Tuning a nanobody against a Clostridium perfringens XkdX family protein

The nanobody covers a mostly helical surface of an XkdX family protein from Clostridium perfringens. Charged lysine and glutamate side chains lie at one end of this patch, followed by a nonpolar stretch of isoleucine, leucine, phenylalanine and methionine.

Target sequence: MAYELCKFQIQGGNYNKKEMEENLILFKMTNQLTSQQYLELYNMINPVVIAQPKVEESNVVVTPTETKVIEPQA

Starting nanobody: EVQLLESGGGEVQPGGSLRLSCAASGFTLSNYPMSWYRQAPGKQREWVSVIGRYGFTAYAESVKGRFTISRDNAKNTLYLQMSSLRAEDTAVYYCARIDEEDALNYWLSWGQGTLVTVKP

A model of the two together, with the target as the first chain:
Amino acid sequence: MAYELCKFQIQGGNYNKKEMEENLILFKMTNQLTSQQYLELYNMINPVVIAQPKVEESNVVVTPTETKVIEPQA
Amino acid sequence: EVQLLESGGGEVQPGGSLRLSCAASGFTLSNYPMSWYRQAPGKQREWVSVIGRYGFTAYAESVKGRFTISRDNAKNTLYLQMSSLRAEDTAVYYCARIDEEDALNYWLSWGQGTLVTVKP
């Protein structure tokens, strides 16, 4: 229920980003989303997720401060 | 610096009501999601209710329809209104602030708890 509702709202593009991010955390914390569902939905609203081992695949013009690194997770 | 002080616990008969309060200091309560947890003797601490910054509320199934979470931003205080209390609601109740560090990490800051005893 929570997963499908959140996914539908995100795919529709008409949502408040700060509110959705909080809702996703609260749904995960209350066991209404699995960790995988949480990460999937979070990445849908924050699509710039840079895999740690493939820095050279970034299309960002690399200055020392513009590459974002996010720890891998299950 | 961040402190949460629960109060309002006590002894009550089954079917009775209590209102728990959680006075926050060192931060503005309305800037954080807030929650209630409880821990019965010999059991793990369990989630009871949460209130978000933007209108989200949720309750554990065992308390739905009986408990209401709310807050008073002017008093910087979180509340849990409990009604239709049952013996299984006997526990130490804890207020908690939810902190997001990043997408992968959040953590809870706990109060010291207030005891609710529902006589069998």

Residues are numbered sequentially along each chain, not by an antibody scheme. All structures and changes in binding here are computed, and none has been checked by experiment.

At the start, the binder's Arg53 and Tyr54 in CDR2 meet the charged end, around target Glu22. Binder Pro33, Val50 and Phe56 gather at target Leu26, while Ile98 and Tyr106 in CDR3 rest on target Met29. Each round makes one replacement in the template, meaning the best design so far.

Round 1. My read on changing tyrosine 54 to phenylalanine is that predicted affinity hardly moves. The pose shifts, and this CDR2 ring leaves target Lys18 but stays against Glu19 and Glu22. The hydroxyl appears dispensable, and the template is unchanged.

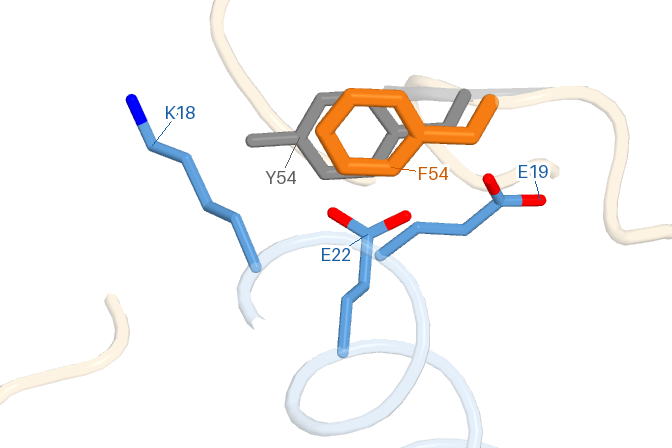
Tyrosine 54 to phenylalanine, with the old side chain gray, the new one orange, and target Lys18, Glu19 and Glu22 blue. Each close-up shows one of several predicted models, with close polar atoms joined by dashes; some don't hold up in repeat predictions, and the text doesn't count them.

Round 2. The serine 35 to arginine mutant looks like a wash in the prediction. In CDR1, serine only grazes target Met29, and arginine finds no lasting partner. Elsewhere, binder Ala103 trades target Tyr42 for packing against Ile25, Lys28 and Tyr38, while binder Pro33 leaves target Glu22. Serine stays.

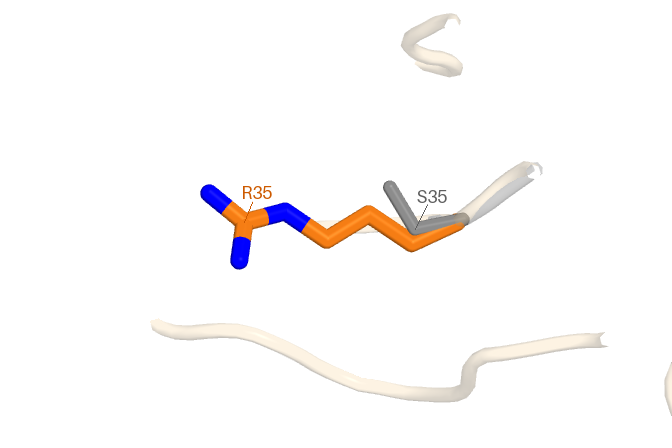
Serine 35 to arginine, with no target residue near enough to draw.

Round 3. With tyrosine 106 changed to phenylalanine, modelled binding is preserved. The pose shifts, and this CDR3 ring moves from target Met29 to Ile25. One nonpolar contact plausibly makes up for the other, and the template keeps tyrosine.

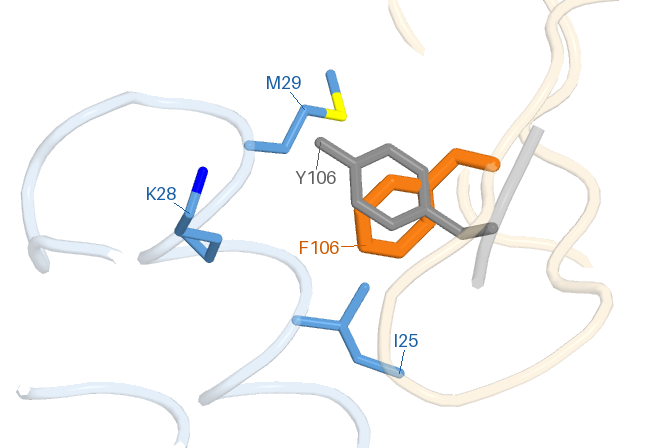
Tyrosine 106 to phenylalanine, beside target Ile25, Lys28 and Met29.

Round 4. Given a change of proline 33 to asparagine, predicted binding drops. Proline in CDR1 lies against target Glu22 and Leu26, whereas the variant cannot be placed reliably, so its contacts are unknown. A compact, rigid ring may suit this spot, and proline remains.

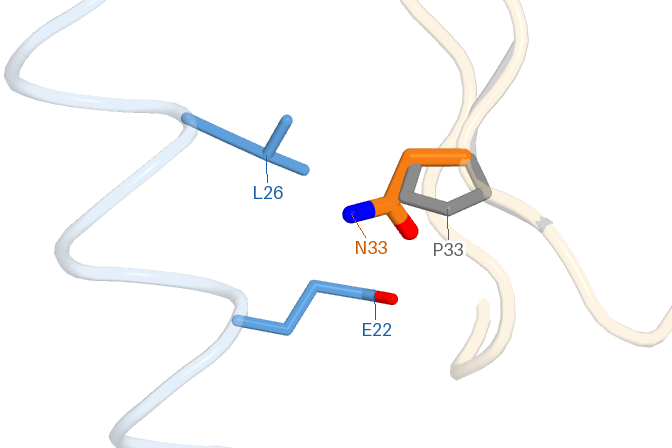
Proline 33 to asparagine, with target Glu22 and Leu26.

Round 5. It would seem that changing alanine 103 to proline leaves computed affinity where it was. Either CDR3 residue touches target Tyr42 and hydrogen bonds to Tyr38 through its backbone, which may explain the tolerance. Alanine is retained.

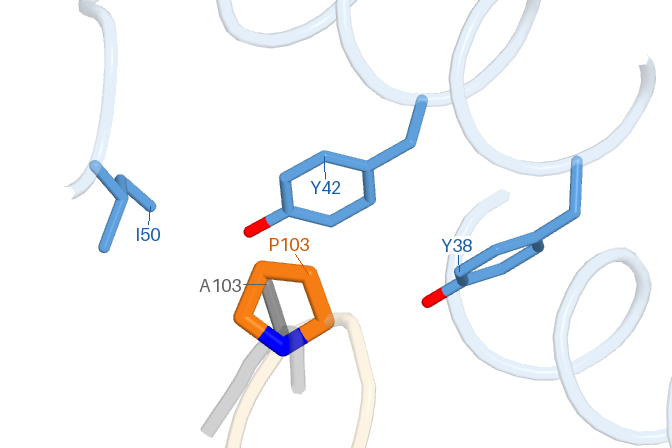
Alanine 103 to proline, near target Tyr38, Tyr42 and Ile50.

Round 6. My read on glutamate 100 to tyrosine is a predicted gain in affinity. Glutamate in CDR3 touches only target Ile25. Tyrosine keeps that contact, lies against target Glu22 and hydrogen bonds to it, so the benefit may come from putting a neutral donor in place of a negative charge near an acidic residue. The pose also shifts, with binder Ala103 leaving target Tyr42 to nestle against Ile25, Lys28 and Tyr38. Tyr100 enters the template.

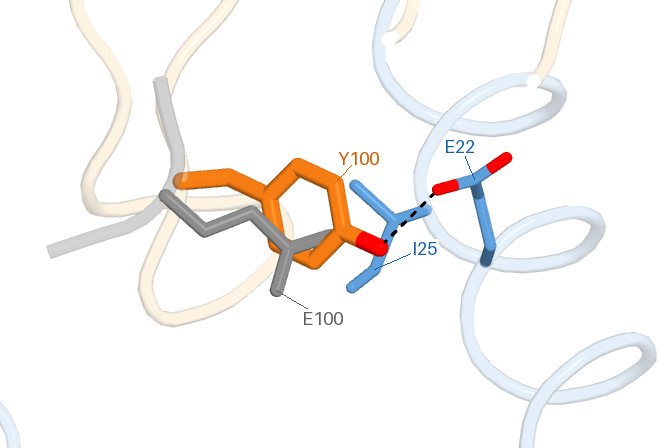
Glutamate 100 to tyrosine, beside target Glu22 and Ile25.

Round 7. On this template, the tyrosine 54 to phenylalanine mutant looks like a draw in the model. Both rings contact target Glu19 and Glu22, and this time phenylalanine adds Lys18 as the pose shifts. Again the hydroxyl seems to matter little, and tyrosine stays.

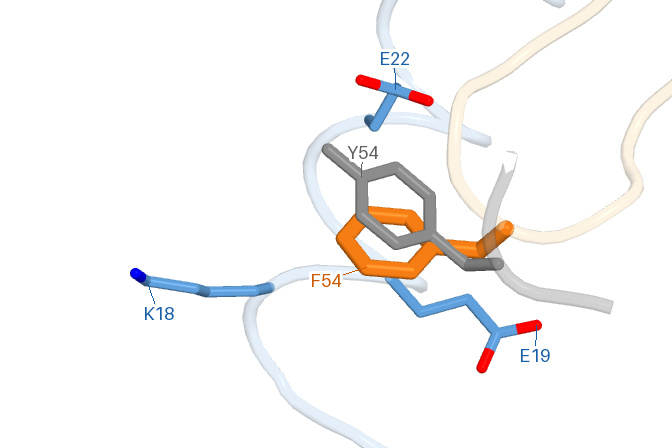
Tyrosine 54 to phenylalanine, with target Lys18, Glu19 and Glu22.

Round 8. With arginine 53 changed to glycine, predicted binding is impaired. The backbone hydrogen bond to target Glu22 survives, but the salt bridge and packing disappear with the side chain, probably accounting for part of the cost. The pose shifts too, and among other rearrangements binder Phe56 loses target Asn23. The template keeps arginine.

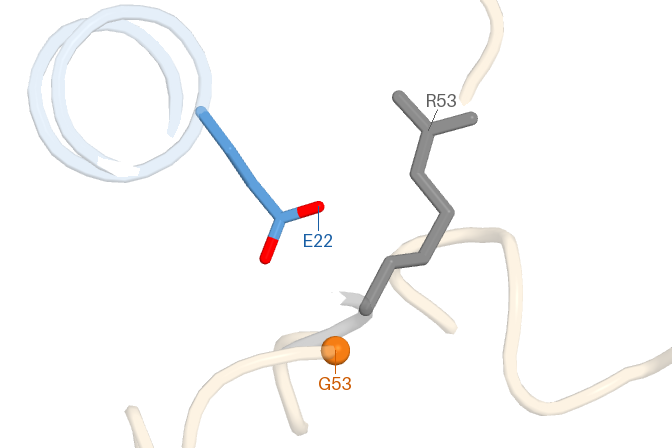
Arginine 53 to glycine, beside target Glu22.

Round 9. Given a change of glycine 52 to lysine, modelled binding drops sharply. This CDR2 glycine just brushes target Glu22 and Leu26, and the lysine variant yields no dependable pose. There may be no room for a long side chain so close to the helix, even one of opposite charge to Glu22. Glycine stays.

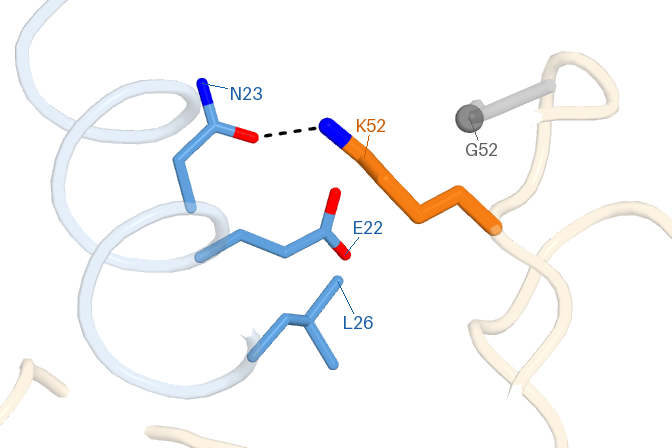
Glycine 52 to lysine, with target Glu22, Asn23 and Leu26.

Round 10. It would seem that changing isoleucine 98 to tyrosine leaves predicted affinity lower. Isoleucine in CDR3 rests on target Met29, while tyrosine also reaches Leu26 and Thr30, and the shifted pose brings binder Trp47 against target Gln32. These added contacts do not explain the loss, a reminder that touching more need not mean fitting better. Isoleucine remains.

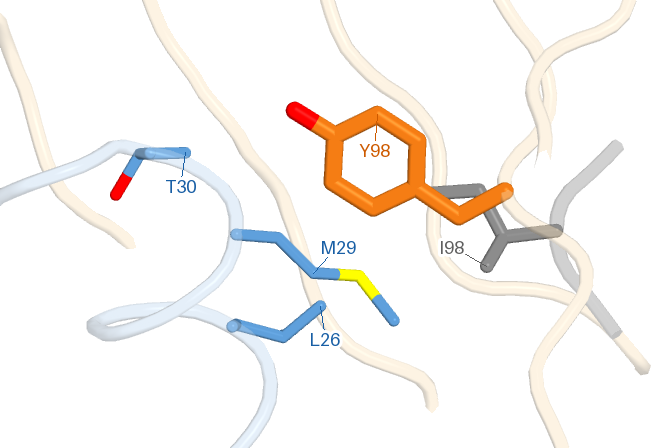
Isoleucine 98 to tyrosine, near target Leu26, Met29 and Thr30.

Round 11. I read alanine 58 to isoleucine as a gain in computed affinity. Alanine in CDR2 scarcely reaches target Gln32, whereas isoleucine settles against Leu26 and Phe27, probably shielding their nonpolar surface from water. As the pose adjusts, binder Tyr54 picks up target Lys18 and binder Phe56 lets go of Leu26. Ile58 joins Tyr100 in the template.

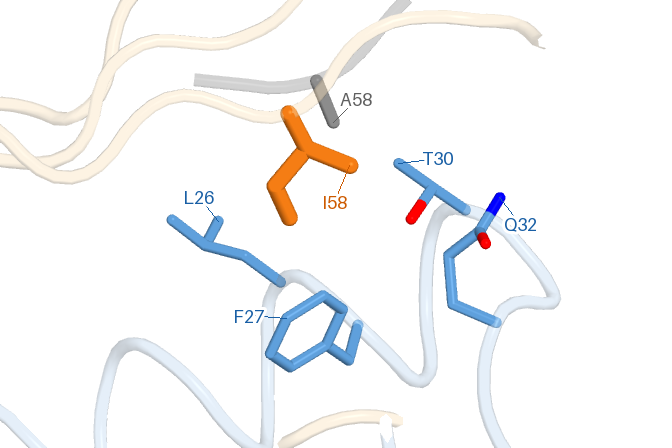
Alanine 58 to isoleucine, with target Leu26, Phe27, Thr30 and Gln32.

Round 12. Honestly, the leucine 104 to aspartate mutant looks like a wash in the prediction. Leucine in CDR3 has no stable contact, while aspartate forms a salt bridge with target Lys28. Such pairs often earn little because both charges must give up some contact with water, which may apply here. Leucine stays.

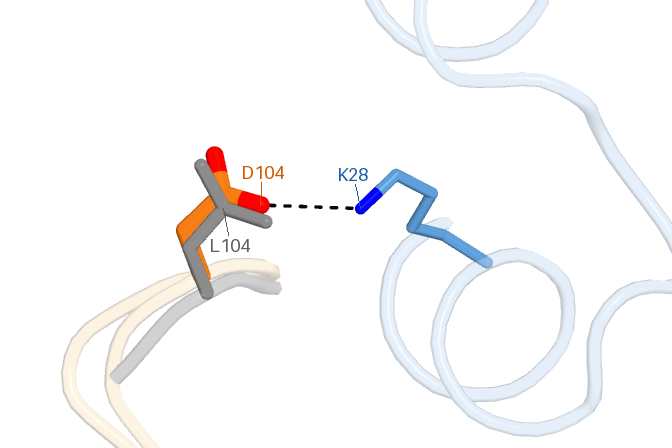
Leucine 104 to aspartate, beside target Lys28.

Round 13. With isoleucine 58 changed to methionine, modelled binding is severely impaired. Methionine holds on to target Phe27 but loses Leu26. Both side chains are nonpolar, so shape is the likely difference, with branched isoleucine fitting the pair better than a flexible, unbranched chain. The template keeps isoleucine.

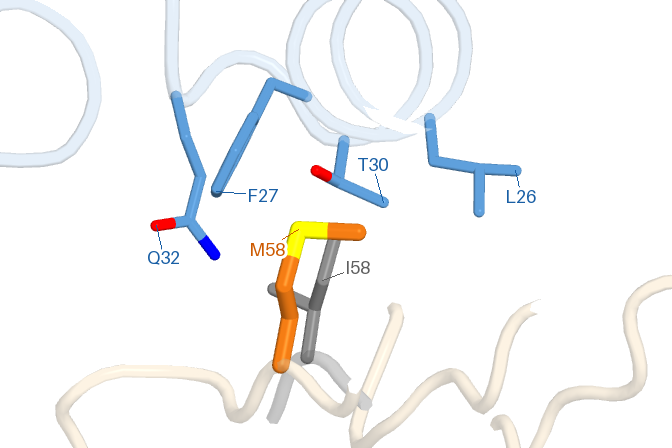
Isoleucine 58 to methionine, with target Leu26, Phe27, Thr30 and Gln32.

Round 14. Given a change of proline 33 to histidine, predicted binding falls steeply. Histidine keeps proline's contact with target Leu26 and adds Glu22. However, binder Arg53 loses its backbone hydrogen bond to Glu22, binder Tyr100 stops packing against that residue, and binder Tyr54 leaves target Lys18. The larger ring seems to disturb its neighbours, and proline stays.

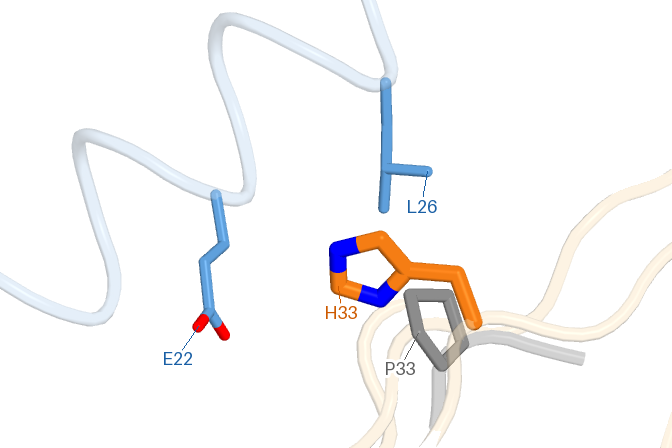
Proline 33 to histidine, near target Glu22 and Leu26.

Round 15. Changing arginine 53 to lysine appears to leave expected affinity where it was. Lysine reproduces the salt bridge, packing and backbone hydrogen bond with target Glu22. Set beside the glycine result, this suggests that either long, positive side chain will serve. Arginine is retained.

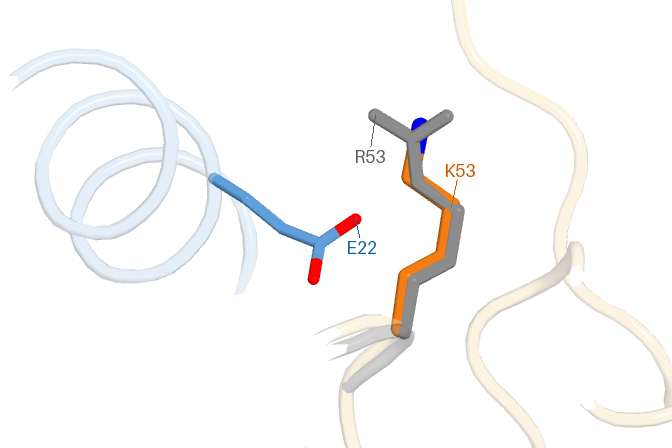
Arginine 53 to lysine, beside target Glu22.

Round 16. My read on tyrosine 106 to tryptophan is no real difference in predicted affinity. The larger ring leans on target Met29 as tyrosine does. The aromatic residues tried here seem interchangeable, and the template is unchanged.

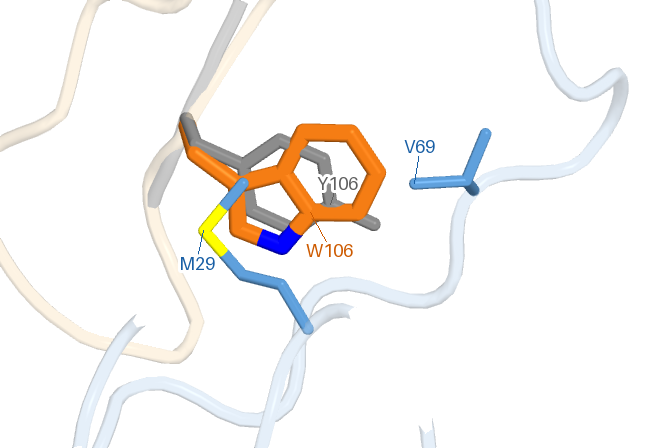
Tyrosine 106 to tryptophan, with target Met29 and Val69.

Round 17. The tyrosine 54 to asparagine mutant looks like a step backward in the model. Tyrosine spans target Lys18, Glu19 and Glu22, but asparagine, in a shifted pose, reaches only Glu19. Since phenylalanine is tolerated, what probably counts is a broad ring lying across the carbon portions of these charged side chains. Tyrosine remains.

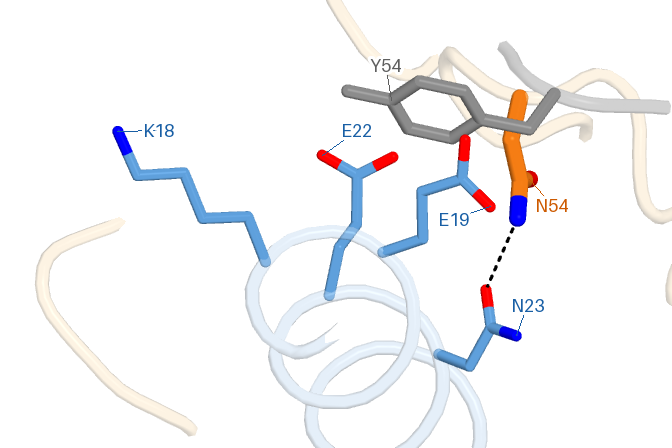
Tyrosine 54 to asparagine, near target Lys18, Glu19, Glu22 and Asn23.

Round 18. With phenylalanine 56 changed to leucine, predicted binding is improved. This CDR2 position keeps target Asn23 and Phe27 and regains Leu26, although binder Val50 loses its own contact with Leu26. The smaller side chain may fit more easily on the patch it shares with binder Ile58. Leu56 enters the template.

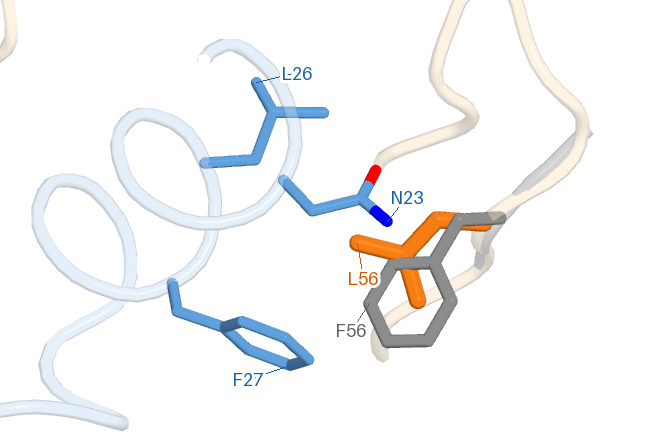
Phenylalanine 56 to leucine, beside target Asn23, Leu26 and Phe27.

The best design of the series combines glutamate 100 to tyrosine, alanine 58 to isoleucine and phenylalanine 56 to leucine. It is predicted to bind far better than the starting nanobody, and its interface is modelled with confidence.

Final nanobody: EVQLLESGGGEVQPGGSLRLSCAASGFTLSNYPMSWYRQAPGKQREWVSVIGRYGLTIYAESVKGRFTISRDNAKNTLYLQMSSLRAEDTAVYYCARIDYEDALNYWLSWGQGTLVTVKP

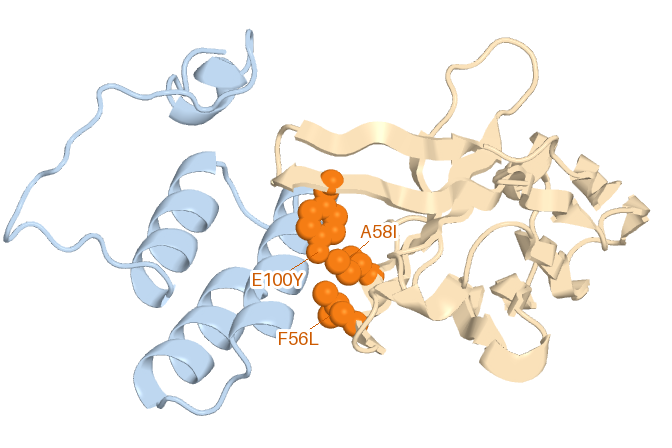
The whole final complex, with the target pale blue, the binder pale orange and the side chains that differ from the start as orange spheres.

At the charged end of the site, the predictions favor a binder that surrounds target Glu22 with a long, positive side chain at position 53, an aromatic ring at 54 and a hydrogen-bonding tyrosine at 100. Over target Leu26 and Phe27, they favor branched aliphatic residues, leucine at 56 and isoleucine at 58. Target Met29 is covered by binder Ile98 and an aromatic residue at 106, while binder Ala103 and framework Trp47 complete the interface.

The predictions argue against exchanging the binder's compact Pro33 or Gly52 for larger polar residues, removing the side chain at 53 or the ring at 54, and placing methionine at 58 or tyrosine at 98. Added charges at 35 and 104 bring no expected benefit. On this surface, the shape of a side chain appears to matter more than how much of the target it can reach.